# Mutating a minibinder against a NADAR family protein

The target, a NADAR family protein or one domain of it: MLRRSTCPPFAAEERATEPGLPGLRNDYPARISIGEVDYPSVAHAYWALSLARQEDHDAVASADSGAAAQEIAADAPRRDGWEHARTAVMTSLLRAKYDQHPELAEILLATNDATLLYEDVYSSFWGESGGRGRNWLGRLLELVRSELHTHRSGMPVL

The starting binder, 85 residues long: SEAARRAAEIVLEAARLALRGDPAGIEGRREELRRQVRAVLASGRYSRERLRQYLDAVMLYFALQHPDWSDAHHYRVKRFISSVL

A model of the two together, with the target as the first chain:
Amino acid sequence: MLRRSTCPPFAAEERATEPGLPGLRNDYPARISIGEVDYPSVAHAYWALSLARQEDHDAVASADSGAAAQEIAADAPRRDGWEHARTAVMTSLLRAKYDQHPELAEILLATNDATLLYEDVYSSFWGESGGRGRNWLGRLLELVRSELHTHRSGMPVL
Amino acid sequence: SEAARRAAEIVLEAARLALRGDPAGIEGRREELRRQVRAVLASGRYSRERLRQYLDAVMLYFALQHPDWSDAHHYRVKRFISSVL
């Protein structure tokens, strides 16, 4: 589940729970093209790209779901340096998703300036659960949201 | 606008100061950031929400370039931005 909240200077973080946010999750079946390869979802792409061997990549990319992709990837060797690359890779995948799926970009833009909390009980790096976790997926969704708004609203580019 | 660019530069400076562990340096930038934010908002060209998104994104671009960026750094700079918005 993906939640949103407002983070004011002195108040507790406000959380907006919206039942219609499944399209913003990585396992949502939004196909993305990265170079010459199509992936069924961000989750497929992320886990496939994490793997050292081509046959493992192809097995993960062919999985029936994002959850299946993660399970297959868990049993395979990670590429060297993955922990240092994964955030940049995820950023690129999210940019591709929202560039290639304008309808999902509209859902993301509709969250305005809310803090986005990506619920994930399995990854304390990527997600948040019960007030715990680094929420890097939420942070990256906020970044991509701002990039989309900047292109539409004419806010100055750095 | 020049005020928006100056606000972005102040946020980047705050992020650098956060990495160095210099909260007094960050605090010393608050009044200048407030002045630039007020100027941007007074122009009427940009909403408070859009300016927050923009300044948050500036911080995140910096964070992505620094492997040692921590949650404490993130929270400190985000609070700094929110304090003037």

The binder's third helix lies along target residues R139, L140, L143, S146 and H149. Its first helix meets a target loop at P156, while its fourth faces the target's charged R134, R139 and E142. All structures and binding effects here are computed, not measured, and may be mistaken.

Each design adds one mutation to the incumbent, the best binder so far.

## D71F

Binder D71, in helix 4, forms salt bridges with target R134 and R139. With phenylalanine there, the design is predicted to fall far behind the starting binder.

No reliable pose emerges. The cause could be the lost charge, the bulky ring or both.

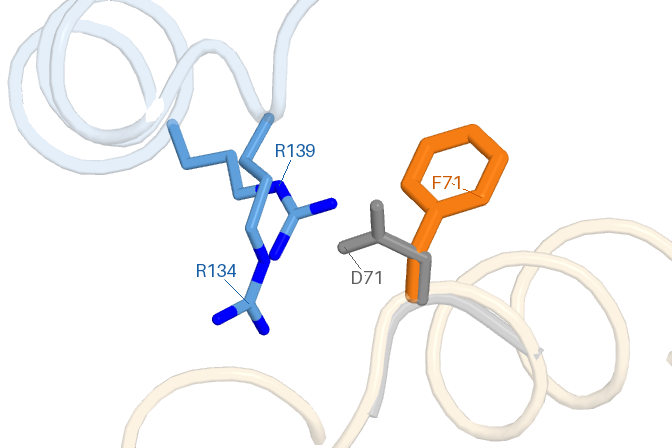
D71F laid onto the earlier pose near target R134 and R139, with the old side chain gray, the new one orange and target residues blue. Here and below, any dashes link polar atoms that lie close in one sampled model; the text follows the consensus of the predictions, so the two can differ.

## A4L

Binder A4, in helix 1, rests against target P156. The binder carrying A4L far outperforms the incumbent in predicted binding and replaces it.

Leucine reaches target M155 as well as P156, probably covering a nonpolar patch that alanine is too short to span.

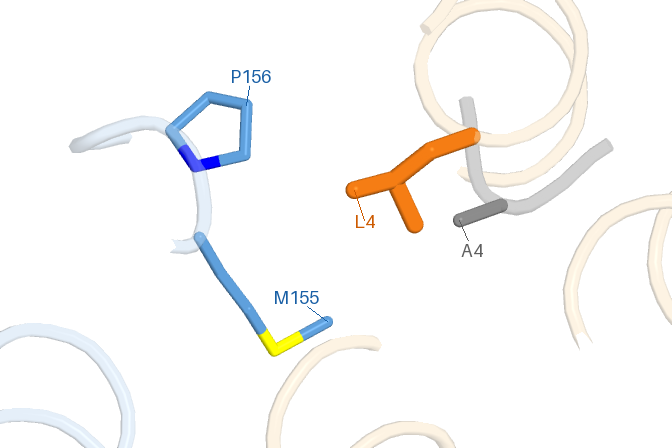
A4L beside target M155 and P156.

## A57F

Binder A57, in helix 3, touches target L158. Against the incumbent, A57F is expected to lose heavily on binding.

The variant cannot be placed with confidence. A ring may simply not fit where this helix meets the target.

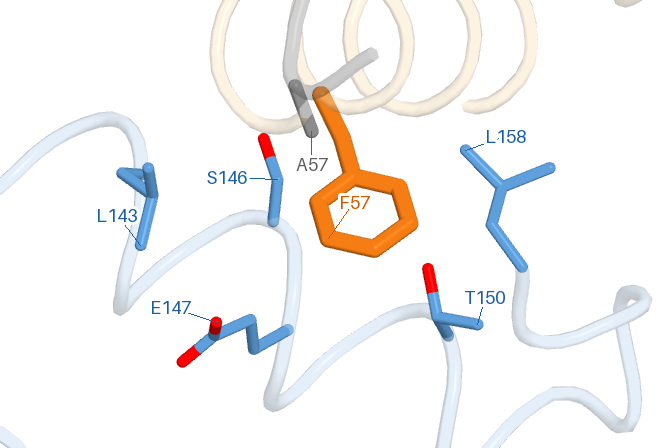
A57F among target L143, S146, E147, T150 and L158.

## S70W

Binder S70, in the loop before helix 4, only grazes target R134. If it becomes tryptophan, the complex is predicted to be much less stable.

The ring lies against target W136 and R139, but binder L64 loses target T87 and L140, and binder R52 loses its salt bridge to target D113. Accommodating tryptophan seems to cost more than it earns.

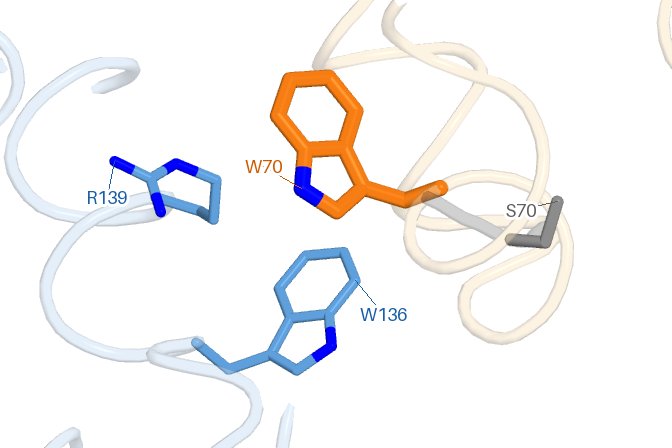
S70W near target W136 and R139, with the old binder laid onto the new pose.

## R50A

Binder R50, in helix 3, hydrogen-bonds to target N112 and leans on H149. Shortening it to alanine gives a design predicted to outperform the incumbent, and R50A is carried forward.

Alanine touches target M155, while binder E49 gains contact with target H149 and binder Q53 gains a hydrogen bond to target S146. A small side chain may let its neighbors settle more favorably.

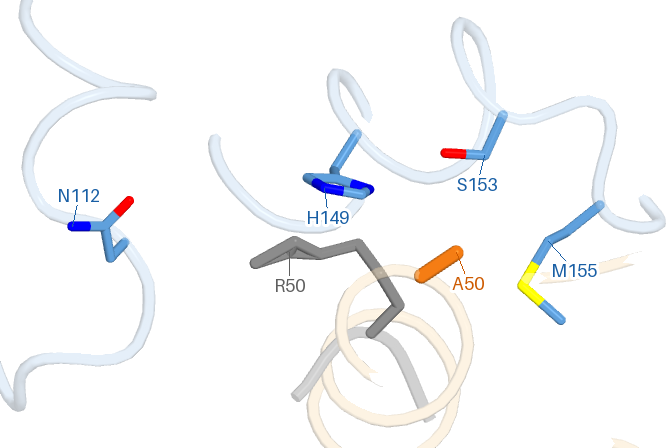
R50A with target N112, H149, S153 and M155.

## A50L

Binder A50 now contacts target M155. With leucine in its place, the binder underperforms the incumbent in modelled binding.

Leucine touches target H149, T150, S153 and M155, but binder E49 loses its contact with H149. Since alanine beats both arginine and leucine, small size appears to matter more here than added contact.

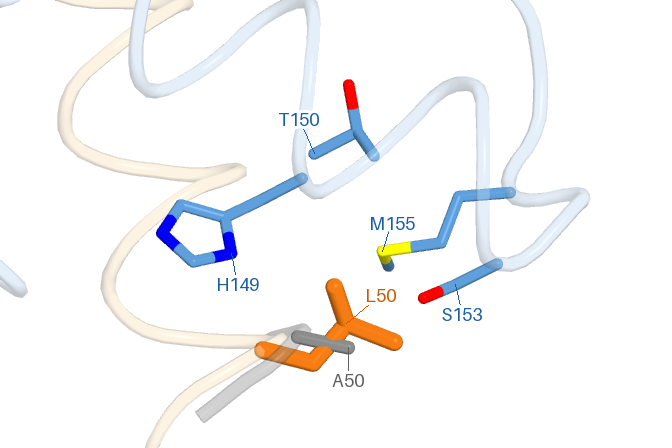
A50L with target H149, T150, S153 and M155.

## L64H

Binder L64, in helix 3, nestles against target W136 and L140. L64H is predicted to lose to the incumbent by a wide margin.

Histidine instead touches and hydrogen-bonds to target T91. That polar contact is probably poor compensation for leucine's hydrophobic packing.

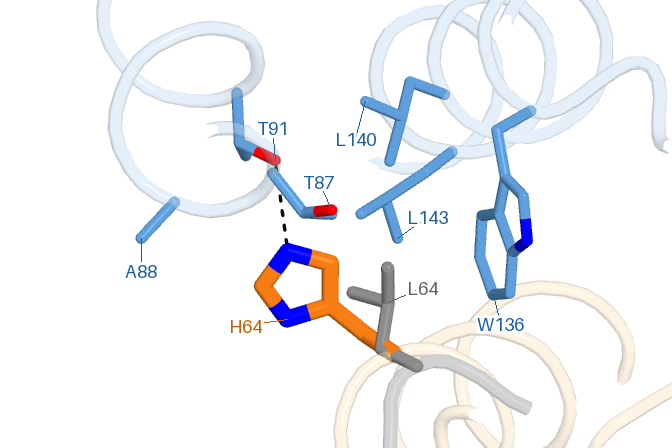
L64H among target T87, T91, W136, L140 and L143.

## W69D

Binder W69, in the loop, lies against target R139 and hydrogen-bonds through its backbone to R134 and R139. Assuming the binder acquires W69D, the complex is expected to be more stable, so this design becomes the incumbent.

Aspartate only brushes target R134, but binder P67 now meets target F125 and W136, making a backbone hydrogen bond to the latter. Removing the ring may let the loop reseat, and a negative charge may suit the nearby target arginines.

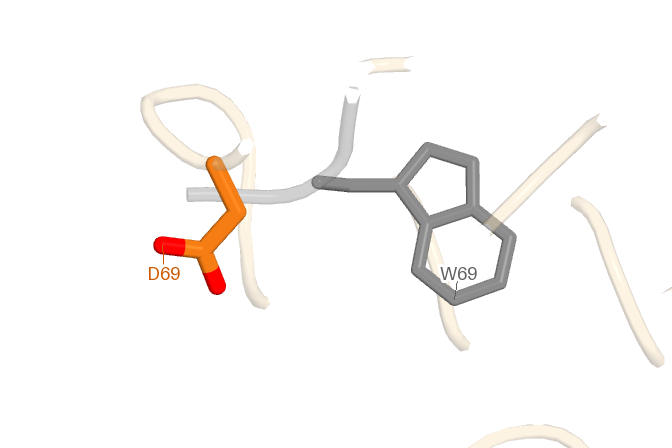
W69D with the old binder laid onto the new pose and no target residue close enough to draw.

## L64A

In the new incumbent, binder L64 still sits against target W136 and L140. Trimming it to alanine leaves predicted binding far weaker.

Alanine scarcely reaches target T87, W136 or L140, and binder Y61 loses target L143. Together with L64H, this suggests that the patch needs a side chain both nonpolar and long enough to fill it.

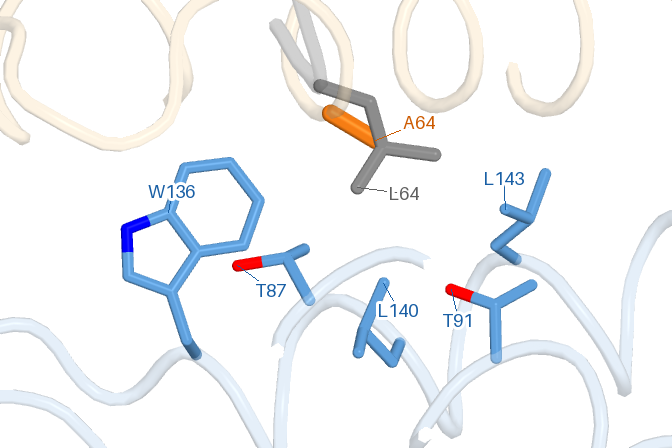
L64A among target T87, T91, W136, L140 and L143.

## D71G

Binder D71 now touches target R134 without a salt bridge. The binder carrying D71G roughly matches the incumbent in predicted binding, and aspartate stays.

Glycine makes only glancing contact with target R139. Aspartate therefore looks dispensable here, which points to bulk as the trouble with D71F, although that mutation was made in a different background.

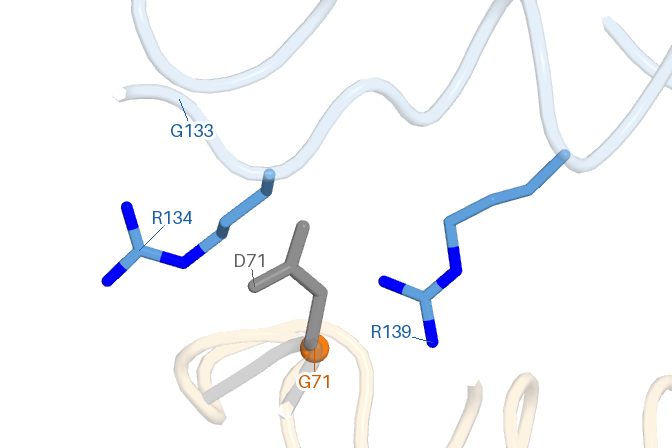
D71G near target G133, R134 and R139.

## A57L

The methyl group of binder A57 meets target L158. Against the incumbent, A57L loses heavily on computed binding.

Leucine contacts target L143, S146, E147 and L158, but the pose shifts and binder L4 comes away from target M155 and P156. As with phenylalanine, the likely problem is too little room.

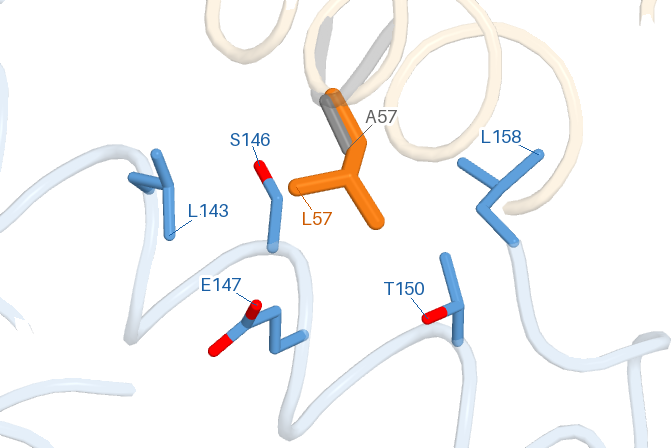
A57L among target L143, S146, E147, T150 and L158.

## Y75E

Binder Y75, in helix 4, rests on target T115 and hydrogen-bonds to N135. With glutamate there, the modelled complex is much less stable.

Glutamate finds no lasting target contact, and binder H74 loses its hydrogen bond to target R139. Tyrosine probably suits this spot by offering both a packing surface and a polar tip.

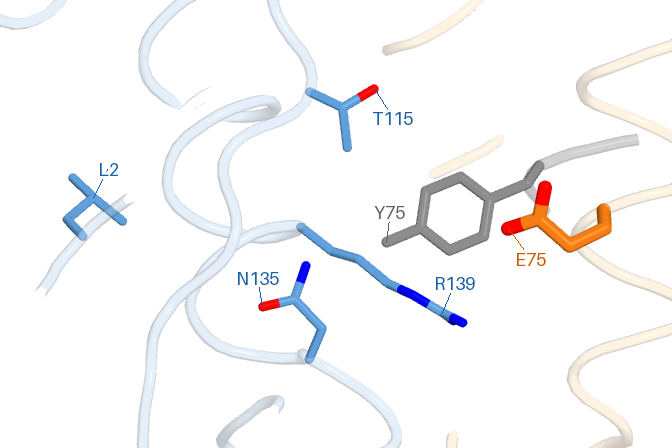
Y75E near target T115, N135 and R139.

## A63L

Binder A63, in helix 3, lies just within reach of target W136 and R139. The A63L design is predicted to outperform the incumbent and takes its place.

Leucine touches the same residues just as lightly, and binder L60 loses contact with target R139. The contacts do not explain the gain.

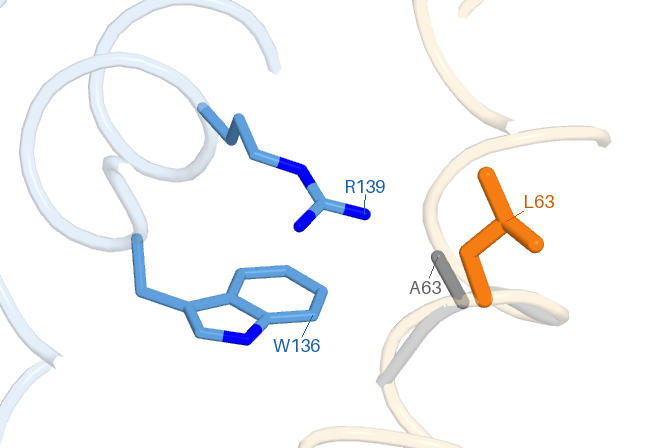
A63L beside target W136 and R139.

## D69L

Binder D69 only skims target R134 and R139. Carrying leucine instead, the binder falls far short of the incumbent in predicted binding.

The backbone of L69 hydrogen-bonds to target R139, but binder D68 loses its backbone bond to target R134 and binder L64 leaves target T87. A hydrophobic residue may unsettle the loop in these charged surroundings.

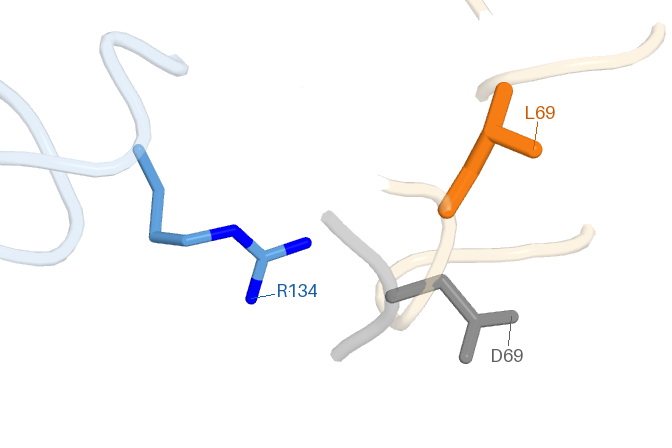
D69L beside target R134.

## K78F

Binder K78, in helix 4, forms a salt bridge with target E142 and hydrogen-bonds to target T115 and the backbone of D113 and A114. It also sits near the like charge of target R145. Against the incumbent, K78F is expected to lose badly on binding.

The variant yields no dependable pose. Phenylalanine can replace none of lysine's polar bonds, which probably outweighs any relief from charge repulsion.

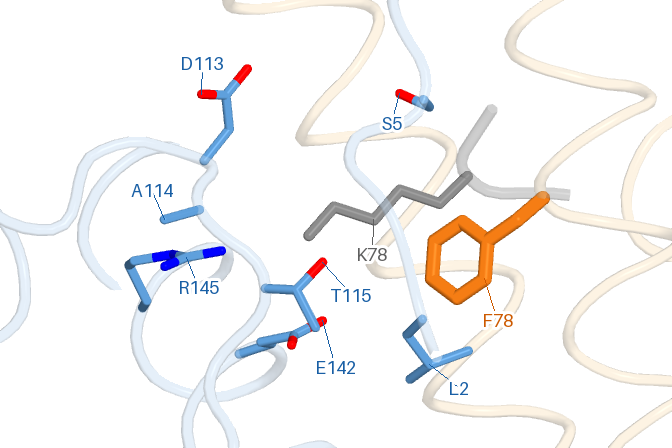
K78F among target D113, A114, T115, E142 and R145.

## D69W

D69W restores the binder's original tryptophan in place of an aspartate that hardly touches target R134 and R139. With this mutation, the complex is predicted to be far less stable than the incumbent's.

Tryptophan lies against target W136 and R139 and bonds through its backbone to R134, but binder P67 loses target F125. This supports the inference that a large hydrophobic residue at 69 interferes with its neighbors' packing.

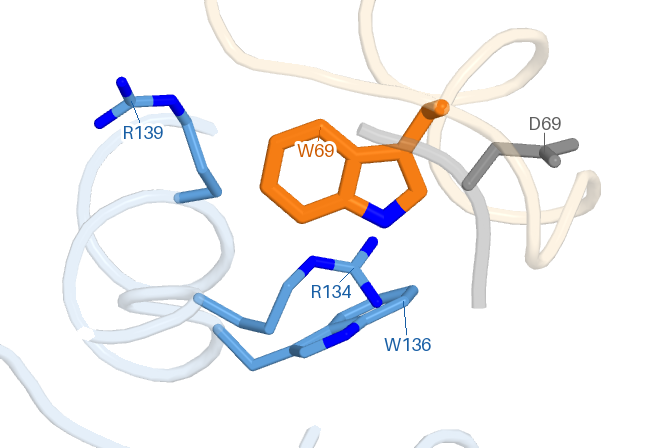
D69W near target R134, W136 and R139.

## The final design: A4L, R50A, A63L and W69D

The best design is predicted to bind far better than the starting binder, with a confidently modelled interface.

Its sequence: SEALRRAAEIVLEAARLALRGDPAGIEGRREELRRQVRAVLASGRYSREALRQYLDAVMLYFLLQHPDDSDAHHYRVKRFISSVL

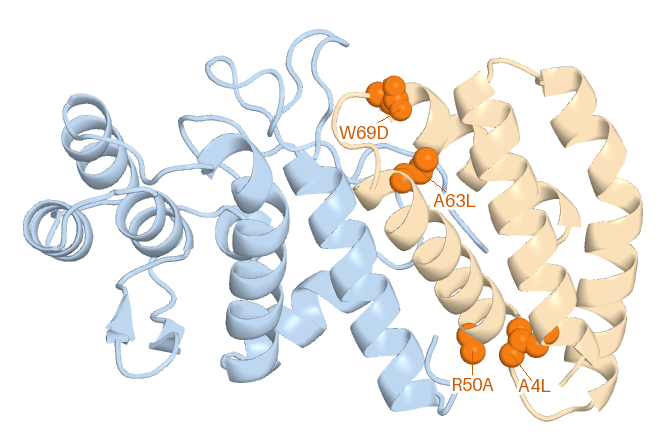
The whole final complex, target pale blue and binder pale orange, with the side chains that differ from the start as orange spheres.

## What this target wants from a binder

The predictions favor leucine at binder position 4, against target M155 and P156, and at 64, against target T87, W136 and L140. Binder Q53, Y54, L60 and Y61 supply much of the remaining contact along helix 3. In helix 4, they favor tyrosine at 75, reaching target T115 and N135, and lysine at 78, pairing with target E142 and the nearby loop. Leucine is also preferred to alanine at binder position 63, for reasons that remain unclear.

Elsewhere on the binder, the predictions favor small side chains: alanine at 50 and 57, aspartate at 69, serine at 70, and aspartate or glycine at 71. They argue against large hydrophobic residues at these positions, even ones that touch more of the target, apparently because the added bulk disturbs other contacts.